Student: One valine on this target, a VapC family toxin from an unclassified Moorena, lies against two phenylalanines of the starting nanobody. How is the rest of the site held?

The target is: MRSAIVIAPQNLIELWNVCTRPSKNNGLGFTLSQTKAEIDRLKRLFVFIPDTHKIYSEWEKLVTIYEVKGVKVHDARLVAFMKVHDLSHILSFNIRDFRRFGDEVIPVHPKDIFDTTE

The starting nanobody is: EVQLVESGGGLVQAGGSLRLSCVASGINISNNAMAWYRQPPGNERDWVATIFREATFYADSVKGRFTVSRDNAKNTLYLQMNSLEPEDTATYYCWDQLTTIWGQGTLVTVSS

Predicted starting complex, target first:
């Protein structure tokens, strides 16, 4: 196991979305206070690294090279974050979505790290 | 009460070095991710470096010039700044990821 796994702003933003979405809409139905507590818990477990100015230009290169379309552009943004920070591992709920990027990144599902039951 | 107190800032000529310190009280920083941020005059606060256990991470603008470290016995975070440039002029802040507490900052001025 590596000594640290990085969490991006995008991971936390996506978590906020899932936490606050109603249970009937495939969310957790959390209050804002509960959601903030989950954000804080992830920051205890992972190293938060903020976005930088270079992420957009790297994202543009990736979506062009890999011909990324639709909602998958958001996965490409996370790969751009990884490349800008020279990181190999990133959290994702959608591990399969990163396969098109080959060996550039290694996605890690939160359940493989947390003691969670989904 | 949790406090982070930065020190070591000052005036230095370009090419020079400074070491910043951040003494923590009320928390044990050995298990926390700790970071340095800086706020250049008239600009937003920018991330500089993070340490978590033995892993360190740096903004591109400071890689190879700055080193973040921690002395757990002294509950103190350090930032060694070498090859300083005028663009490094800023108020430097210590930050604790767990509590989200900031220090009061220490001013670094790099003259050309």
């Amino acid at each position: 196991m590596r000594s640290a796994i990085v969490i991006a702003p995008q991971n936390l933003i996506e978590l906020w979305n899932v936490c606050t979405r109603p249970s009937k809409n495939n969310g957790l139905g959390f209050t804002l206070s509960q959601t903030k507590a989950e954000i804080d818990r992830l920051k205890r477990l992972f190293v938060f690294i903020p976005d930088t100015h270079k992420i957009y230009s790297e994202w543009e290169k990736l979506v062009t090279i890999y011909e990324v379309k639709g909602v998958k552009v958001h996965d490409a943004r996370l790969v751009a974050f990884m490349k800008v920070h020279d990181l190999s591992h990133i959290l994702s709920f959608n591990i399969r979505d990163f396969r098109r990027f080959g060996d550039e990144v290694i996605p890690v599902h939160p359940k493989d790290i947390f003691d969670t039951t989904e | 009460e949790v406090q982070l107190v930065e020190s070591g800032g000052g005036l230095v000529q370009a090419g020079g070095s400074l070491r910043l310190s951040c003494v923590a009280s009320g928390i044990n920083i050995s298990n926390n991710a700790m970071a340095w941020y800086r706020q250049p005059p008239g600009n937003e606060r920018d991330w500089v470096a993070t340490i978590f256990r033995e892993a360190t991470f740096y903004a591109d603008s400071v890689k190879g010039r700055f080193t973040v470290s921690r002395d757990n016995a002294k509950n103190t975070l350090y930032l060694q700044m070498n090859s300083l440039e005028p663009e490094d002029t800023a108020t430097y802040y210590c930050w604790d990821q767990l509590t989200t507490i900031w220090g009061q900052g220490t001013l670094v001025t790099v003259s050309s």

Tutor: Every structure and binding effect here is computed, not measured. Numbering runs sequentially along each chain. Your valine is the target's Val47, met by Phe52 and Phe57 of the binder's CDR2 loop. In the framework, Trp47 rests on target Ile49, Pro50 and His85, and Asp60 forms a salt bridge with target Lys54. In CDR3, Gln97 hydrogen-bonds to the backbone of target Lys43, Phe46 and Phe48, while Leu98 lies against target Arg44.

Student: Each candidate carries binder replacements and is compared with the parent, the best design so far. Does Met34Ile bind less or more avidly?

Tutor: Far more avidly, by prediction, so it becomes the parent. Neither side chain at this CDR1 position has a steady target contact. Binder Phe52 trades target Ala4 for Leu45, and Gln97 adds target Val47. Position 34 usually faces a nanobody's core, so isoleucine may help by settling the loops.

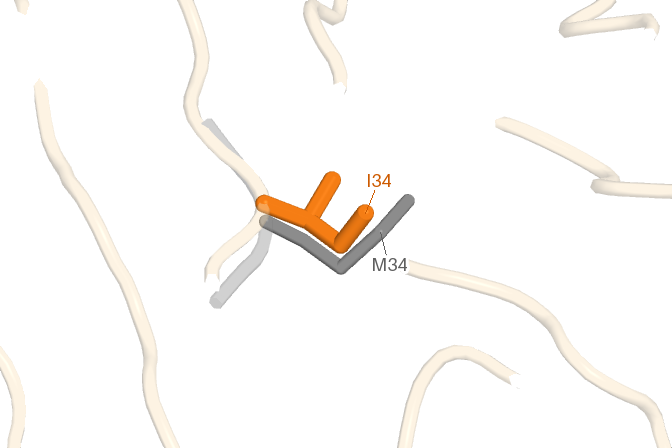
Met34Ile, with no target residue near enough to draw; close-ups show old side chains in gray, new ones in orange and target residues in blue. Only one of the repeated predictions is pictured each time, with dashes for its possible hydrogen bonds; a bond that most other predictions lack is treated as absent in the text.

Student: What is the net effect of Thr50Ser, Phe52Met and Ala55Ser in CDR2?

Tutor: A predicted gain, and all three are kept. Ser50 loosens threonine's contact with target Val47, but Ser55 closes up on target Ala4. Met52 keeps target Leu45 and Val47 and adds Arg44 and Phe46. A flexible chain may follow this surface better than a rigid ring, though no replacement can be credited alone.

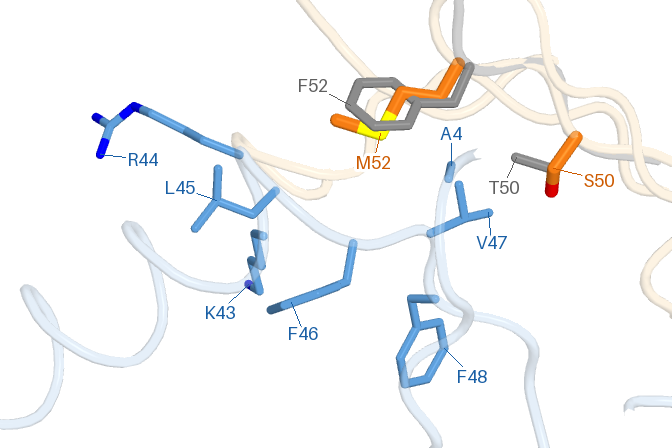
Phe52Met and Thr50Ser beside target Ala4 and Lys43 through Phe48.

Student: Do Ser50Arg, Glu54Pro and Ser55His lose or gain affinity?

Tutor: They lose much predicted affinity, leaving no reliable binding arrangement. The parent's serines sit by target Val47, Phe48 and Ala4, where larger residues may not fit. Glu54 has no steady contact, but proline could distort CDR2.

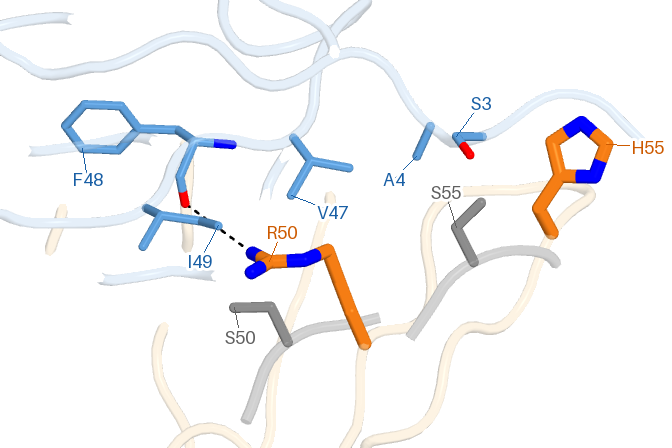
Ser50Arg and Ser55His near target Ser3, Ala4, Val47, Phe48 and Ile49.

Student: Does Asn28Thr make the binder stickier?

Tutor: No, it is modelled as about equally sticky, so the parent stays. Neither residue at this CDR1 position engages the target.

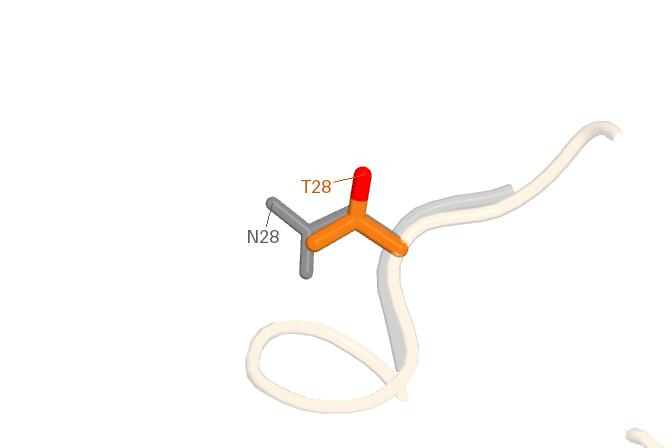
Asn28Thr, with no target residue close enough to show.

Student: Is binding less or more avid with Met52Val, Phe57Tyr and Gln97Ile?

Tutor: It is predicted to be far less avid, with no dependable placement. Isoleucine cannot make Gln97's side-chain hydrogen bonds to the target backbone. Valine is shorter than Met52, and tyrosine brings a hydroxyl to Phe57's greasy patch of target Val6, Val47, Ile49 and Leu87. Any of these could contribute.

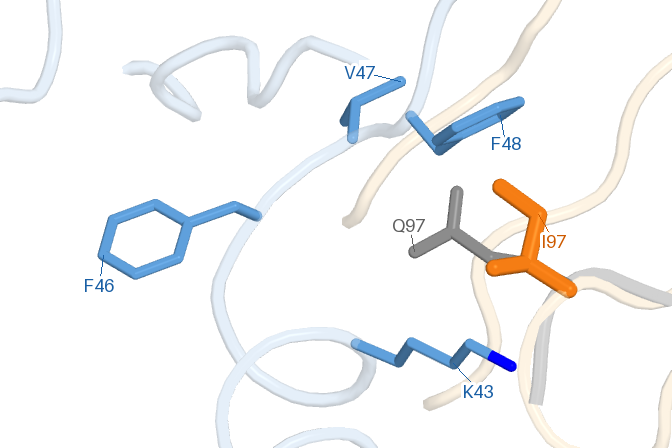
Gln97Ile laid onto the parent's pose, beside target Lys43, Phe46, Val47 and Phe48.

Student: What is the net effect of Arg53Tyr?

Tutor: Essentially none in the prediction, so it is not kept. Arginine only grazes target Arg44 and Leu45. Tyrosine lies on target Arg2 and Ala4, while binder Glu54 gains a backbone hydrogen bond with Arg2 and Met52 reaches Ala4. However, binder Tyr37 and Trp95 let go of target Pro50 and Phe48, perhaps cancelling the benefit.

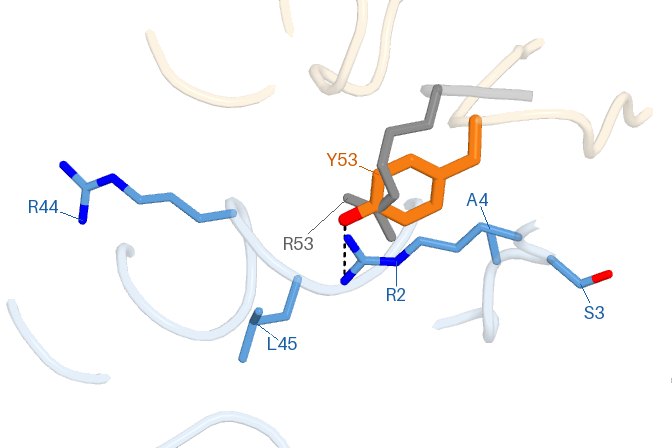
Arg53Tyr among target Arg2, Ser3, Ala4, Arg44 and Leu45.

Student: Does Gln97Asn lose or gain affinity?

Tutor: Its predicted affinity falls steeply, and no convincing complex forms. Asparagine keeps the amide but is one carbon shorter, so it probably cannot reach the backbone of target Lys43, Phe46 and Phe48. This lone replacement shows how much rests on the glutamine.

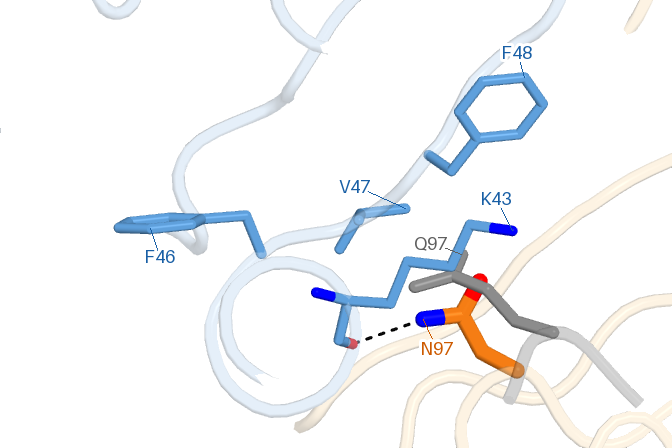
Gln97Asn facing target Lys43, Phe46, Val47 and Phe48.

Student: Do Ser55Arg, Leu98Met and Thr100Ile make it stickier?

Tutor: No, it is expected to be far less sticky, and its position becomes uncertain. In the parent, Ser55 fits against target Ala4, Leu98 against target Asp40 and Arg44, and Thr100 just brushes target Lys43. Arginine may crowd Ala4, but the CDR3 replacements could share the blame.

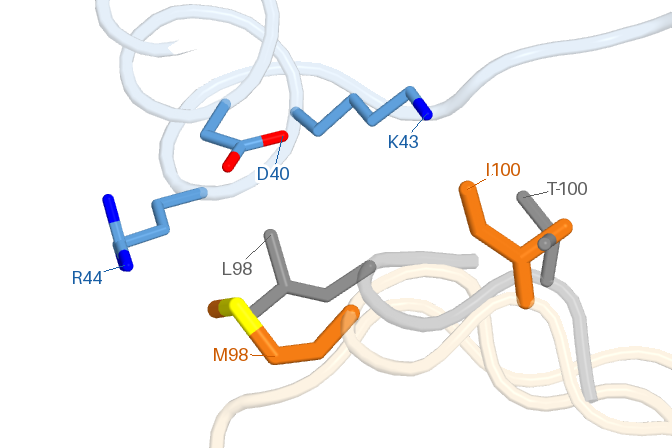
Leu98Met and Thr100Ile overlaid on the parent's pose, near target Asp40, Lys43 and Arg44.

Student: Is the candidate with Ser50Pro, Leu98Asn and Thr100Ala less or more avid?

Tutor: Much less avid, as computed, with no trustworthy fit. Proline may disturb the binder strand beside target Val47, and polar asparagine probably covers the stem of target Arg44 less well than leucine. Thr100 has little contact to lose.

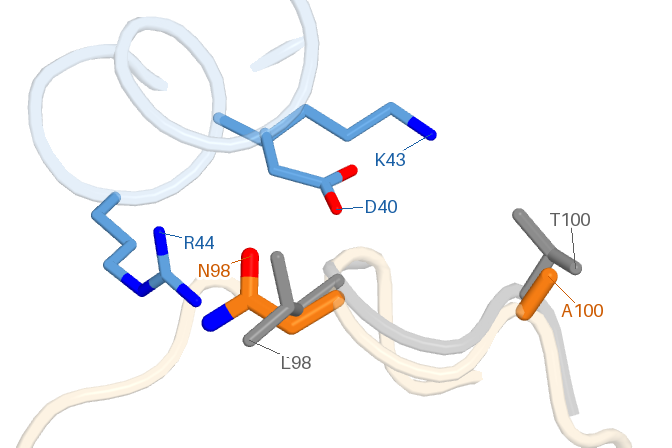
Leu98Asn and Thr100Ala overlaid on the parent's pose, by target Asp40, Lys43 and Arg44.

Student: What is the net effect of Met52Val, Arg53Ile and Leu98Val?

Tutor: A predicted loss, and the binder shifts. Val52 no longer reaches target Arg44, while Ile53, like arginine, only skims Arg44 and Leu45. Val98 adds packing and a backbone hydrogen bond with target Lys43, and binder Glu44 finds target Thr52 and His53. But binder Trp47 leaves target Pro50 and His85, and Phe57 leaves target Val6. The new contacts apparently do not repay that lost aromatic packing.

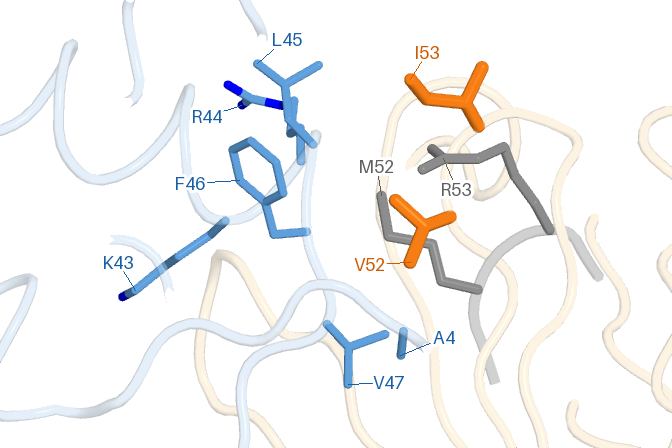
Met52Val and Arg53Ile beside target Ala4 and Lys43 through Val47.

Student: Does Arg53Ala lose or gain affinity?

Tutor: It loses heavily in the prediction, with no credible docking. Arginine's faint contact with target Arg44 and Leu45 does not explain so large an effect.

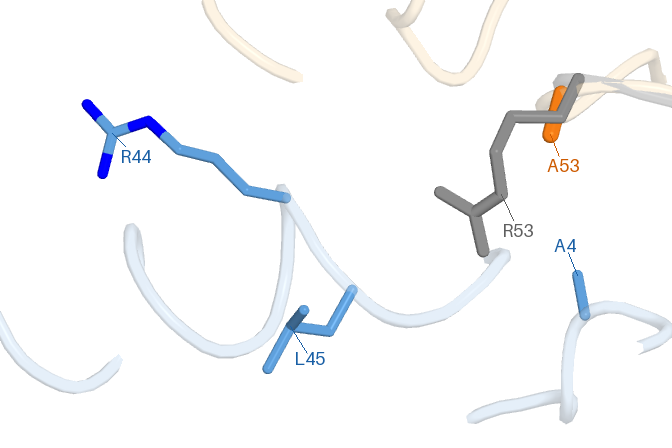
Arg53Ala laid onto the parent's pose, near target Ala4, Arg44 and Leu45.

Student: Do Ser50Thr, Met52Leu and Phe57Tyr make it stickier?

Tutor: No, the model makes it far less sticky and cannot place it firmly. Thr50 works in earlier designs, so I suspect the others more. Branched leucine may follow target Arg44 through Val47 poorly, and tyrosine again brings a hydroxyl to the nonpolar patch around target Val6.

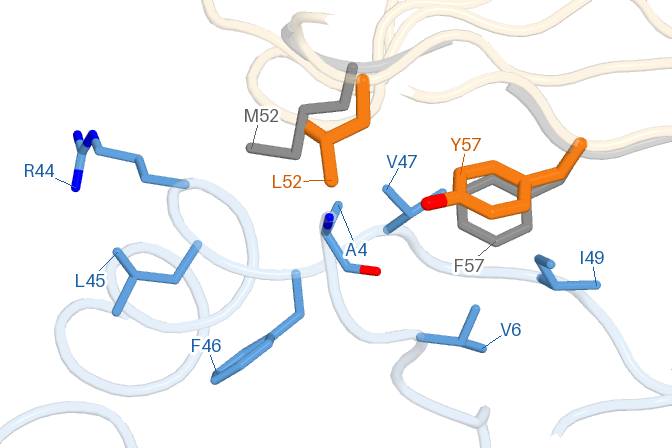
Phe57Tyr and Met52Leu overlaid on the parent's pose, with target Ala4, Val6, Arg44 through Val47, and Ile49.

Student: Is binding less or more avid with Ser55Asp, Phe57Asp and Leu98Tyr?

Tutor: Far less avid, by prediction, with no settled arrangement. Aspartates replace the serine on target Ala4 and the ring on target Val6, Val47, Ile49 and Leu87, and burying charge against such residues is usually costly. Tyrosine also adds bulk beside target Asp40 and Arg44.

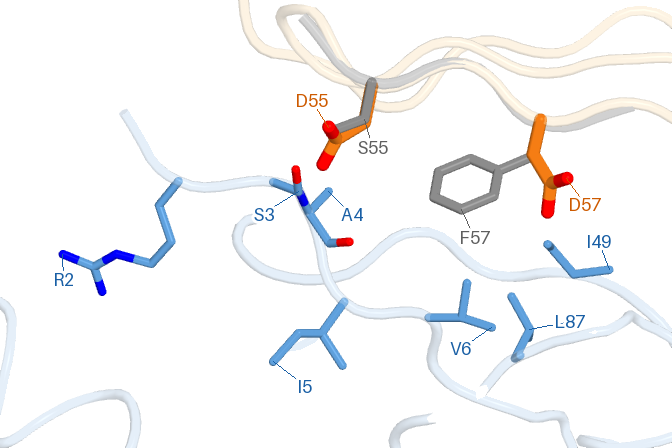
Phe57Asp and Ser55Asp overlaid on the parent's pose, with target Arg2 through Val6, Ile49 and Leu87.

Student: What is the net effect of Arg53Tyr, Leu98Ile and Thr100Asp?

Tutor: A predicted gain, making this the new parent. Tyr53 again leaves target Arg44 and Leu45 for Arg2 and Ala4, now also hydrogen-bonding to Arg2. Binder Glu54 bonds to Arg2's backbone, Met52 trades target Arg44 for Ala4, and Ala33 meets target Val47, though Tyr37 and Trp95 again lose their contacts. Ile98 keeps target Arg44 but not Asp40, and Asp100 has no steady partner. Since tyrosine alone makes little difference, the gain seems to need at least one CDR3 replacement.

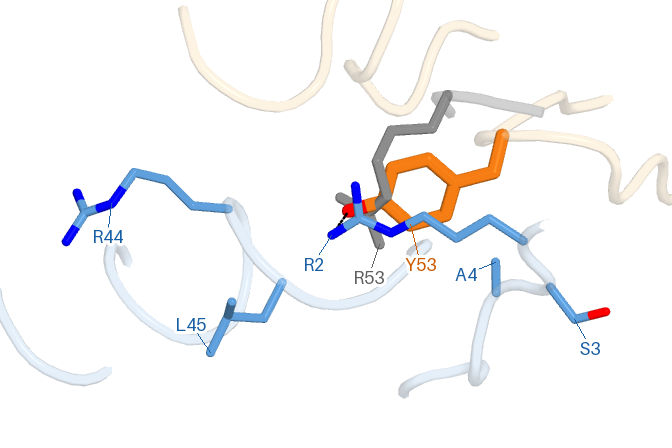
Arg53Tyr with target Arg2, Ser3, Ala4, Arg44 and Leu45.

Student: Do Met52Leu, Tyr53Arg and Ile98Leu lose or gain affinity?

Tutor: They lose predicted affinity. Leu52 keeps target Phe46 and Val47 but drops Ala4 and Leu45. Arg53 gives up target Arg2, and binder Glu54 and Ser55 lose their hydrogen bonds to the backbone of Arg2 and Ala4. Leu98 regains target Asp40 and Phe57 picks up Ala4, apparently too little to compensate.

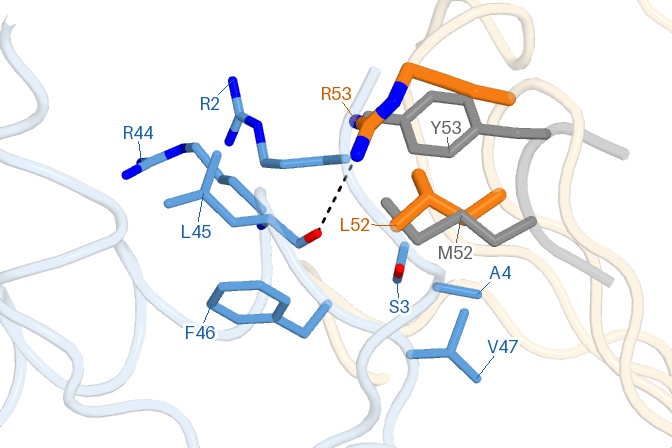
Met52Leu and Tyr53Arg with target Arg2 through Ala4 and Arg44 through Val47.

Student: Do Ala33Ile, Ser55Asn and Phe57Tyr make it stickier?

Tutor: No, it is computed to be much less sticky, without a reliable complex. Isoleucine may crowd target Val47 where alanine fits, and asparagine may spoil serine's hydrogen bond to target Ala4. Tyr57 again accompanies a large loss, though it never appears alone.

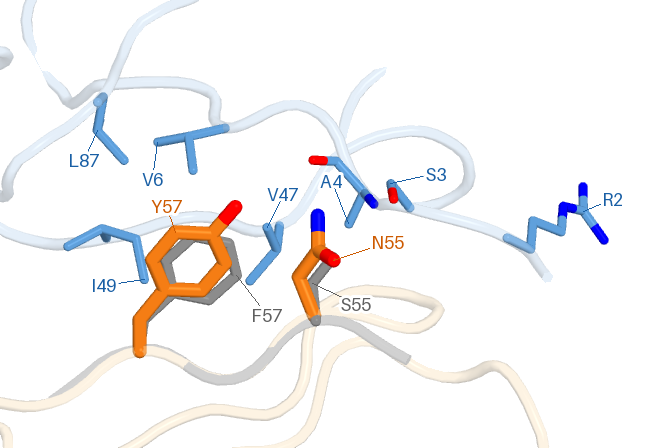
Phe57Tyr and Ser55Asn overlaid on the parent's pose, with target Arg2 through Ala4, Val6, Val47, Ile49 and Leu87.

Student: Is binding less or more avid with Met52Tyr, Tyr53Thr and Glu54Lys?

Tutor: Far less avid, as modelled. Tyr52 holds target Ala4 and Val47 but loses Leu45 and Phe46. Thr53 and Lys54 have no steady contacts, so the parent's grip on target Met1 and Arg2 disappears. The new lysine might also be repelled by Arg2.

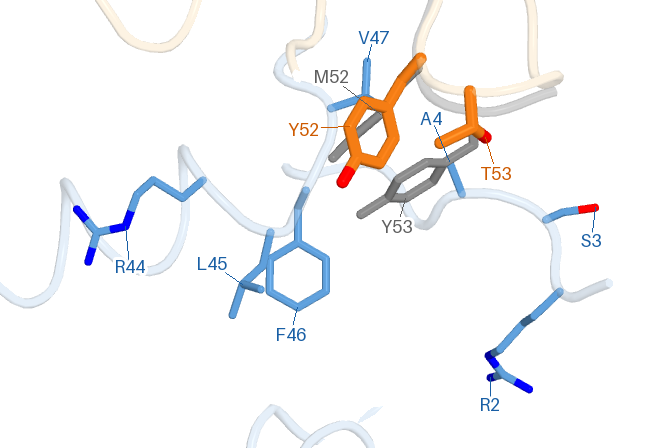
Met52Tyr and Tyr53Thr with target Arg2 through Ala4 and Arg44 through Val47.

Student: Which design comes out best?

Tutor: The one carrying Met34Ile, Thr50Ser, Phe52Met, Arg53Tyr, Ala55Ser, Leu98Ile and Thr100Asp. It is predicted to bind far better than the start, with moderate confidence in its interface.

Its sequence is: EVQLVESGGGLVQAGGSLRLSCVASGINISNNAIAWYRQPPGNERDWVASIMYESTFYADSVKGRFTVSRDNAKNTLYLQMNSLEPEDTATYYCWDQITDIWGQGTLVTVSS

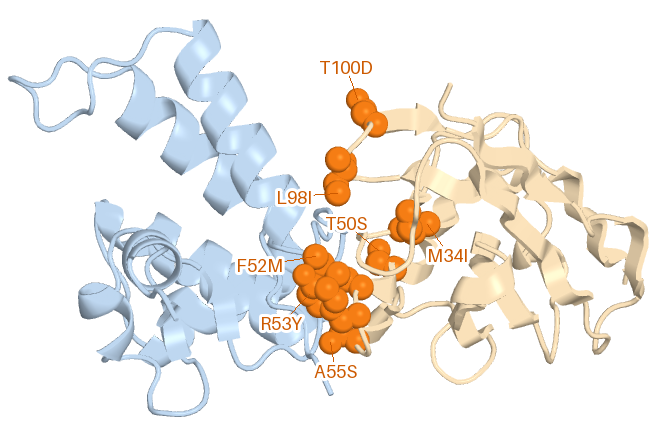
The whole final complex, with the target pale blue, the binder pale orange and side chains that differ from the start as orange spheres.

Student: So what does this target want from a binder?

Tutor: The predictions favor glutamine at binder position 97, long enough to hydrogen-bond to the backbone of target Lys43, Phe46 and Phe48. They favor nonpolar cover around target Val47 from small Ala33, flexible Met52 and aromatic Phe57, with Ile34 probably supporting from within. Binder Tyr53, Glu54 and Ser55 supply packing and hydrogen bonds along the target's first few residues, and Ile98 covers target Arg44. Framework Trp47 on target Ile49, Pro50 and His85, and Asp60 opposite target Lys54, stay throughout, though neither is tested by replacement.

The predictions argue most directly against shortening Gln97 or putting alanine at binder position 53. Less certainly, since these replacements come in groups, they disfavor bulk or charge at 50 and 55, proline in CDR2, and a hydroxyl or charge at 57.